Mutations in an antibody Fv against a Chloroflexota ester cyclase

The target, an ester cyclase from Chloroflexota: MSESMTRFMTDLLEAWNTHDVERVVTFYAPEYEGVDVAQASPQYGPQGIRQMVTWYWRAFPDLHFSGDEIIVDGNRVVLIWTAHGTHQGVLMKIPPTGRPVNVRGVSRLTMKGGKIANALYIWDVAGLLRAIGLLPELVA

The starting Fv, numbered sequentially along each chain: VH: QITLKESGPTLVKPTQTLTLTCTVSGFSLTSYDMHWIRQPPGKALEWLGVIDPKGTQKYNAAFMSRLTITKDNSKNQVVLTMNNMDPVDTATYYCARYNVRDREEYYWGQGTLVTVSS VL: DIQMTQSPSSLSASVGDRVTITCKASQDASEYVAWYQQKPGKAPKLLIYDVDKRATGVPDRFSGSGYGTDFTFTISSLQPEDIATYFCQQIVIFPLTFGQGTKLEIK

Co-folded model of the target and the binder:
């Protein structure tokens, strides 16, 4: 059971790394609701996923995710990931800077019927803002 | 107080390498992104690339095979090098400082015209 | 790459006239468009950023509007000193790209 969930999560990351939106949306349920702490509103259904990936892939055309750890508890899955890319397009109303970014995040997913029904994305938004020069480094 | 000034040759022969220097004052190159932009006579501005405070570059793909941007923070200089010049590269070349935090804060050099002809 | 297409390429108007220049982006540029004024032999001067915000010191006769792919720059009452070429620019994605310009002349 945890091995099949580990395979699902590996396949999901591979799909995200193809930048093929139609492949990515196949992992998400029609009733999907996702919350990204960096966004003002939840994403709904496969259409919400299309919108979200379009925003991030425009900002980071080379966006790539590595899976660091997968934790499974029944129908809930937690993925700890590392994302890297180059800031080549607008993100959160911030124009492209050309700077590389490398940030960590956590996705908690709830599974239903072999698809993702709910997600909570918590990630290092401050680390991204520091990488692109909008926040100072925290060292003295 | 803030100034940017481009300097270098005004005439280059085809196939030669162009080297232009942008000398800045009133701010530190360790704090700001620096851009190169050019304008062929009577044509649109073309963005060439950017170098950030850490020295990391991003180039326009149309030029990246023959374009290099470097800097020397201690000399307050940003250097554009463009190989294999062609008559179509005749343009006024500008260096610029943009601020992504304040998008109305633009400082441009006065530009230098480079003519490429035999 | 996003192509920025301006129209008209040139324009002749009288002092006091309302002047309108348009810019069309080949892809969604949202609200990330700027407008510049360039006089002969000079670097471009920023007039409008973020589609509709005037840069500091820019007279209120200059304005901008639009969203997505269609953007408009307006001079509400043309003045003699407004003779210049005007450019739009997108800043939504690298490479940064500019419109080909609109040459404005006084009749």
């Amino acid at each position: 059971m945890s091995e099949s969930m580990t395979r699902f999560m590996t396949d999901l990351l591979e799909a995200w790394n193809t930048h093929d939106v139609e492949r990515v949306v196949t992992f998400y349920a029609p009733e999907y609701e996702g919350v990204d702490v960096a966004q003002a509103s939840p994403q709904y259904g496969p259409q919400g996923i299309r919108q979200m990936v379009t925003w991030y892939w425009r900002a980071f055309p080379d966006l790539h995710f590595s899976g660091d750890e997968i934790i499974v508890d029944g129908n809930r899955v937690v993925l700890i990931w590392t994302a890297h890319g180059t800031h080549q397009g607008v993100l959160m109303k911030i124009p492209p800077t050309g700077r590389p970014v490398n940030v960590r995040g956590v996705s908690r997913l709830t599974m239903k019927g072999g698809k993702i029904a709910n997600a909570l994305y918590i990630w290092d938004v401050a680390g991204l803002l520091r990488a692109i020069g909008l926040l100072p480094e925290l060292v003295a | 107080q803030i100034t940017l000034k481009e300097s270098g040759p005004t005439l280059v022969k085809p196939t030669q390498t162009l080297t232009l220097t942008c000398t800045v004052s009133g701010f530190s190159l360790t704090s700001y992104d620096m851009h190169w932009i050019r304008q062929p006579p009577g044509k649109a501005l073309e963005w060439l690339g950017v170098i950030d405070p850490k020295g990391t570059q991003k180039y326009n793909a149309a030029f990246m095979s023959r374009l290099t941007i470097t800097k020397d923070n201690s000399k307050n200089q940003v250097v554009l090098t463009m190989n294999n010049m062609d008559p179509v590269d005749t343009a006024t070349y500008y260096c610029a400082r943009y601020n992504v935090r304040d998008r109305e804060e633009y400082y441009w050099g006065q530009g230098t015209l480079v003519t490429v002809s035999s | 790459d996003i192509q920025m297409t301006q129209s008209p390429s040139s324009l002749s108007a009288s002092v006091g006239d309302r002047v309108t220049i348009t810019c069309k982006a080949s892809q969604d540029a949202s609200e990330y468009v700027a407008w510049y004024q360039q006089k002969p032999g000079k670097a471009p001067k920023l007039l409008i950023y973020d589609v509709d915000k005037r840069a500091t010191g820019v007279p209120d006769r200059f304005s901008g509007s639009g969203y997505g792919t269609d953007f408009t720059f307006t001079i509400s009452s043309l003045q003699p000193e407004d003779i210049a070429t005007y450019f739009c620019q997108q800043i939504v994605i690298f490479p940064l790209t500019f419109g080909q310009g609109t040459k404005l002349e006084i009749k």

All structures and binding effects here are computed predictions, not measurements.

Problem: Is the candidate with Y to F at heavy-chain position 98 and Y to F at light-chain position 32 a predicted downgrade from the start?

Solution: No, an upgrade, and it becomes the running best. The start has no reliable binding pose, but now light-chain F32 in CDR-L1 rests against target V90 and K93, whose nonpolar parts may suit a ring without a hydroxyl. Heavy-chain F98 in CDR-H3 makes no consistent contact, though neither mutation can be credited alone.

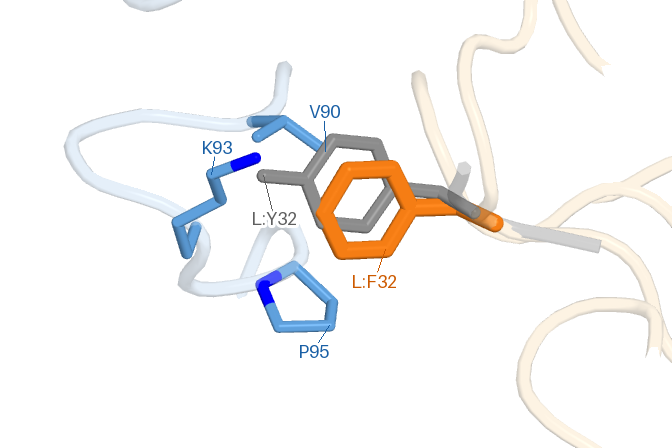
Y to F at light-chain position 32, with the old side chain gray, the new one orange, and target V90, K93 and P95 blue. Dashes in these pictures mark polar contacts in a single prediction; the text counts only contacts that most of the models share.

Problem: If we mutate I to V at light-chain position 93, do we lose predicted affinity?

Solution: No, we gain it, and the mutation is kept. In CDR-L3, isoleucine touches target G89, while valine meets both G89 and R58. The shorter side chain may let the loop settle closer.

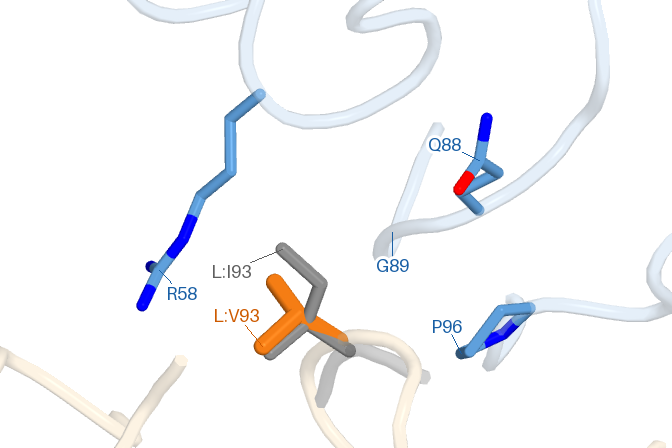
I to V at light-chain position 93, with target R58, Q88, G89 and P96.

Problem: How does modelled binding shift, if at all, with P to D at heavy-chain position 53?

Solution: It shifts sharply downward, so proline stays. This CDR-H2 proline lies against target R99, and the candidate cannot be placed reliably. Although aspartate complements arginine's charge, proline's ring and backbone rigidity may matter more.

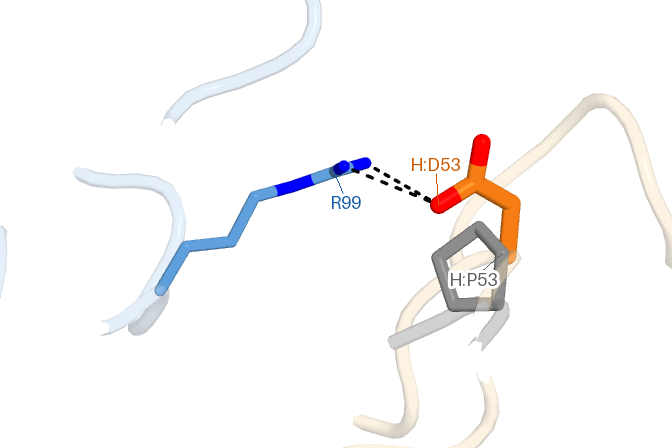
P to D at heavy-chain position 53, with target R99.

Problem: State whether D to W at heavy-chain position 52 is favourable or unfavourable for predicted binding.

Solution: Strongly unfavourable, and the running best stands. The CDR-H2 aspartate also sits against target R99. With tryptophan no dependable pose emerges, suggesting too little room for its rings.

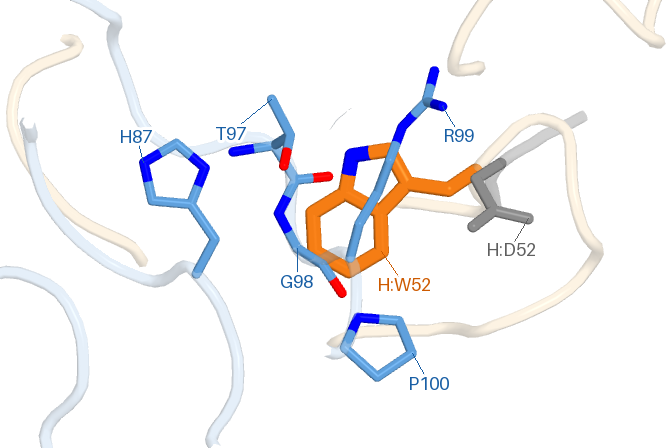
D to W at heavy-chain position 52, overlaid on the earlier design's pose, with target H87 and T97 through P100.

Problem: Does E to Q at light-chain position 31 make this a better predicted binder?

Solution: No, a worse one, so glutamate stays. Its salt bridge from CDR-L1 to target K93 gives way to a glancing touch, and heavy-chain V100 loses target I94. Glutamine is similar in size but neutral, which points to the charge as the useful feature.

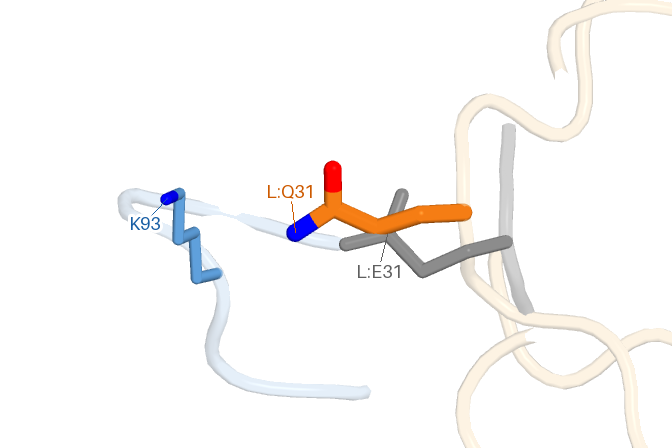
E to Q at light-chain position 31, with target K93.

Problem: What is the expected affinity change for D to W at heavy-chain position 33?

Solution: A large decrease, and the candidate is dropped. The CDR-H1 aspartate forms a salt bridge with target R99, whereas tryptophan leans on target T97 and hydrogen-bonds to its backbone. Heavy-chain D52 takes over the bridge, but heavy-chain K54 brings a like charge against R99. Heavy-chain P53, T56 and V100 lose target R99, P100 and I94 respectively, so the new contacts apparently fail to repay the disruption.

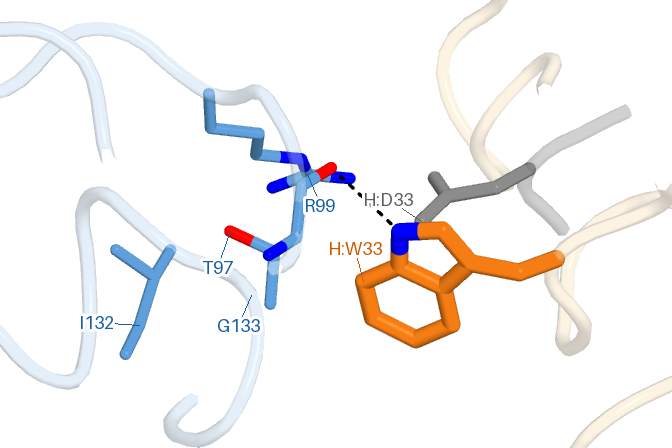
D to W at heavy-chain position 33, with target T97, R99, I132 and G133.

Problem: Should V to Y at heavy-chain position 50 be considered a predicted downgrade from the running best?

Solution: Yes, a major downgrade, so valine stays. It only grazes target T97 and G98 from CDR-H2, yet tyrosine leaves the pose uncertain. Light contact need not mean there is space for an aromatic ring.

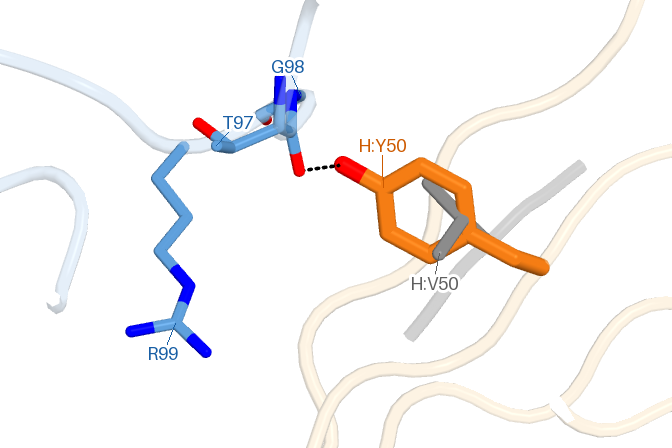
V to Y at heavy-chain position 50, with target T97, G98 and R99.

Problem: If we mutate D to E at heavy-chain position 52 and R to M at heavy-chain position 103, do we lose computed affinity?

Solution: Yes, it falls steeply, and neither is kept. Heavy-chain D52 contacts target R99, and heavy-chain R103 in CDR-H3 contacts target P95, but the candidate has no clear placement. The longer acid, the missing arginine or both could be responsible.

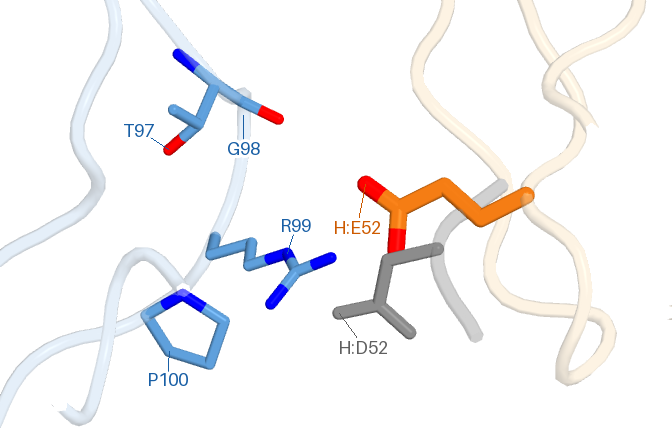
D to E at heavy-chain position 52, with target T97 through P100.

Problem: Which way, if any, does predicted binding move with V to M at heavy-chain position 100?

Solution: Far downward, leaving the running best unchanged. This CDR-H3 valine nestles among target I94, P95 and T97, and methionine yields no trustworthy pose. Both are hydrophobic, so the compact, branched shape probably matters.

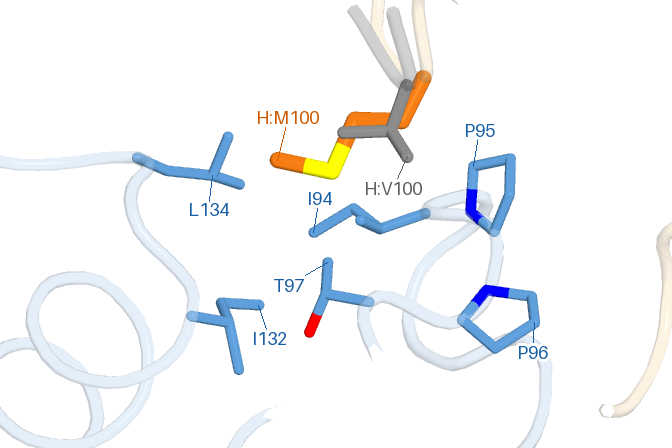
V to M at heavy-chain position 100, with target I94 through T97, I132 and L134.

Problem: State whether V to F at light-chain position 92 is favourable or unfavourable for modelled binding.

Solution: Favourable, giving a new running best. This CDR-L3 position keeps its packing and backbone-to-backbone hydrogen bond with target V90, and now also reaches target R58. Aromatic rings pair well with arginine, which may outweigh the loss of a backbone hydrogen bond between light-chain D28 and target R58.

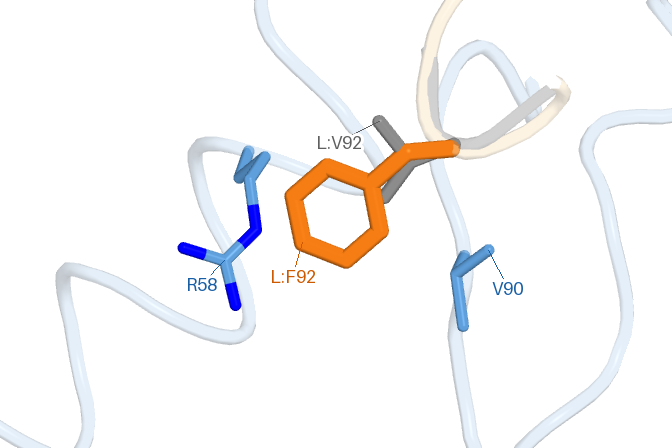
V to F at light-chain position 92, with target R58 and V90.

Problem: Do F to M at light-chain position 32 and I to L at light-chain position 91 make a better predicted binder?

Solution: No, a much worse one, and both are discarded. Light-chain F32 covers target V90 and K93, while light-chain I91 in CDR-L3 meets target P95. The candidate finds no convincing pose despite staying hydrophobic, suggesting that shape matters at one or both positions.

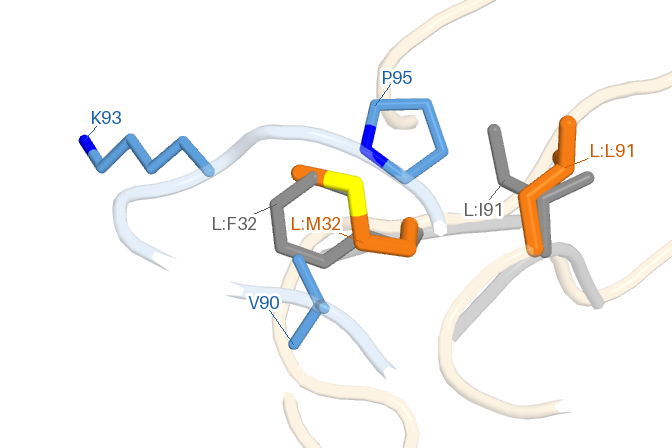
F to M at light-chain position 32 and I to L at light-chain position 91, with target V90, K93 and P95.

Problem: What affinity change is expected from D to T at heavy-chain position 52 with K to S at heavy-chain position 58?

Solution: An increase, and both CDR-H2 mutations join the running best. Threonine keeps the contact with target R99, so a compact neutral residue can serve here. Lysine hydrogen-bonds to target Q88 and presses against Q88 and G98, whereas serine only brushes these and target T86. Light-chain F32 also gains target P95, but the contacts do not clearly explain the improvement or show which mutation drives it.

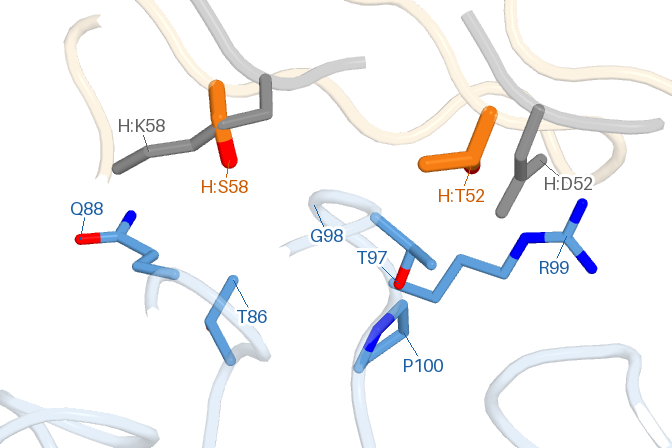
K to S at heavy-chain position 58 and D to T at heavy-chain position 52, with target T86, Q88 and T97 through P100.

Problem: Is D to V at heavy-chain position 33 a predicted downgrade from the running best?

Solution: Yes, a severe one, so aspartate stays. Valine cannot form the salt bridge to target R99, and the pose becomes unreliable. With both small and large neutral replacements faring badly, the negative charge seems important.

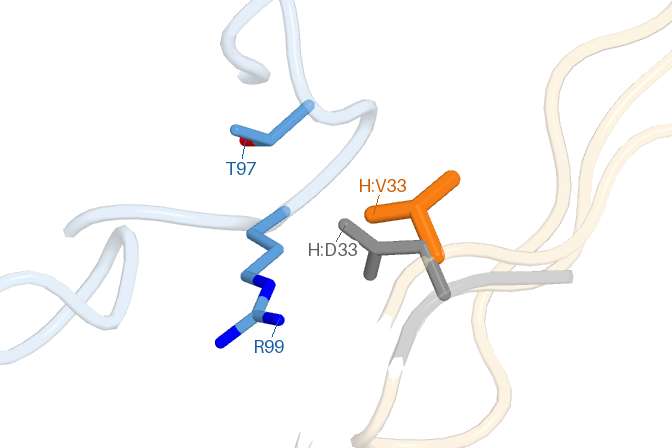
D to V at heavy-chain position 33, overlaid on the earlier design's pose, with target T97 and R99.

Problem: If we mutate R to D at heavy-chain position 103, do we lose predicted affinity?

Solution: Yes, a great deal, and arginine is retained. It lies against target P95, whereas aspartate makes no lasting contact. Heavy-chain V100 trades target I94 and P95 for L134, and light-chain F32 also loses P95. The shorter side chain or reversed charge may unsettle this whole patch.

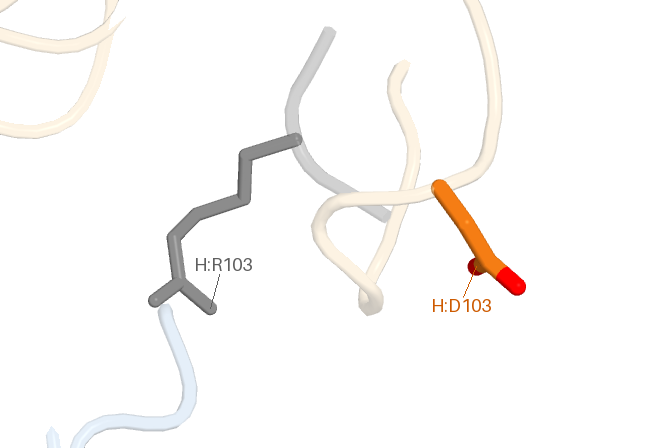
R to D at heavy-chain position 103, with the old binder overlaid on the new pose and no target residues drawn.

Problem: How does computed binding shift, if at all, with D to V at heavy-chain position 33 and L to F at light-chain position 96?

Solution: It shifts far downward, and neither is carried forward. The acid that pairs with target R99 is gone again, and no firm pose remains. Light-chain L96 in CDR-L3 has no regular target contact to lose. Phenylalanine there offers no rescue, but its own effect is unknown.

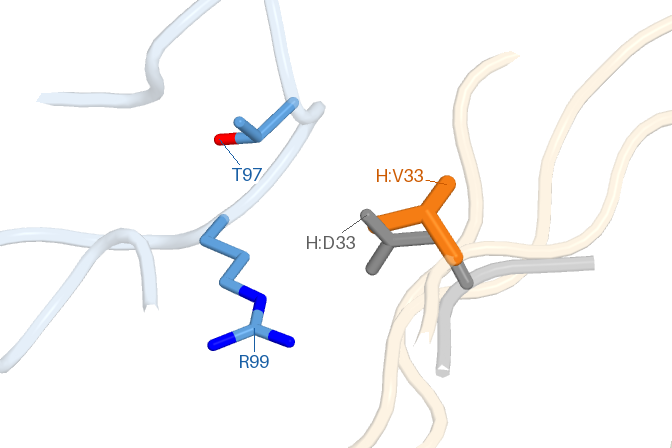
D to V at heavy-chain position 33, with target T97 and R99.

Problem: State whether V to S at heavy-chain position 50 with F to I at light-chain position 32 is favourable or unfavourable for predicted binding.

Solution: Very unfavourable, so the running best holds. Serine loses valine's faint contact with target T97 and G98, and heavy-chain V100 loses target I94. Isoleucine still touches target V90, K93 and P95, perhaps less snugly than the ring. These modest changes do not fully explain the drop or single out either mutation.

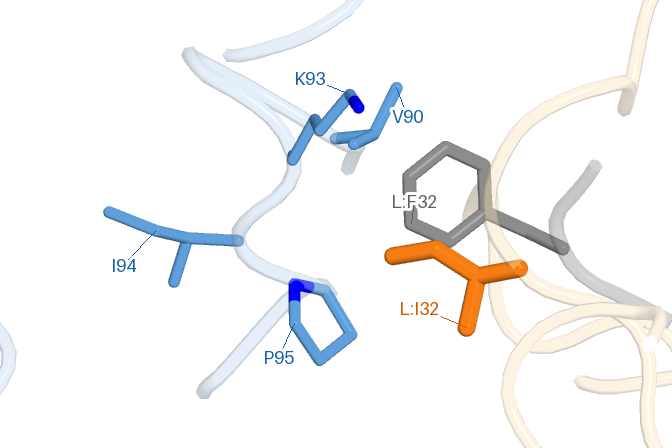
F to I at light-chain position 32, with target V90, K93, I94 and P95.

The overall best design has a confidently modelled interface and is predicted to bind far better than the start. Its heavy-chain mutations are D to T at position 52, K to S at position 58 and Y to F at position 98. Its light-chain mutations are Y to F at position 32, V to F at position 92 and I to V at position 93.

Its sequence: VH: QITLKESGPTLVKPTQTLTLTCTVSGFSLTSYDMHWIRQPPGKALEWLGVITPKGTQSYNAAFMSRLTITKDNSKNQVVLTMNNMDPVDTATYYCARFNVRDREEYYWGQGTLVTVSS VL: DIQMTQSPSSLSASVGDRVTITCKASQDASEFVAWYQQKPGKAPKLLIYDVDKRATGVPDRFSGSGYGTDFTFTISSLQPEDIATYFCQQIFVFPLTFGQGTKLEIK

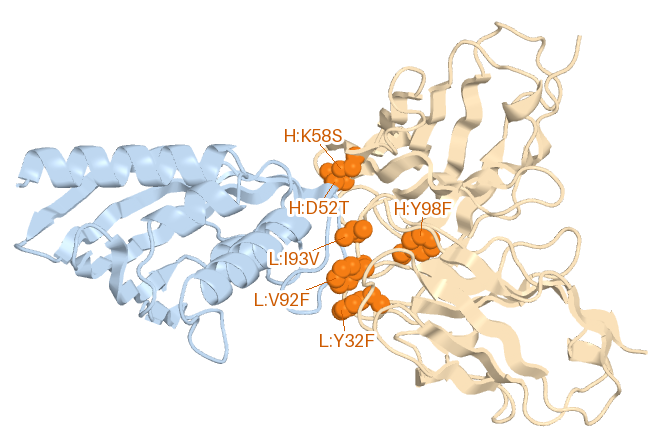
The final complex, with the target pale blue, the binder pale orange and side chains that differ from the start as orange spheres.

The predictions favour a binder that grips the target loop from Q88 to P100, with acids at heavy-chain position 33 and light-chain position 31 pairing with target R99 and K93. Beside target R99 they favour compact heavy-chain T52 and rigid P53. Around target P95 they favour branched heavy-chain V100, long heavy-chain R103, and light-chain I91 and aromatic F32. Toward target R58, they prefer a ring at light-chain position 92 and a small valine at 93.

Other modelled contacts are untested by mutation. Heavy-chain K54 forms a salt bridge with target E137, heavy-chain T56 meets target P100, and heavy-chain R101 hydrogen-bonds to the backbone of target L134. Light-chain F94 pairs its backbone with target Q88 and lies across target P96 through G98.

The predictions argue against neutralising either acid, putting large rings at heavy-chain positions 33, 50 or 52, lengthening heavy-chain V100, or placing aspartate at heavy-chain positions 53 or 103.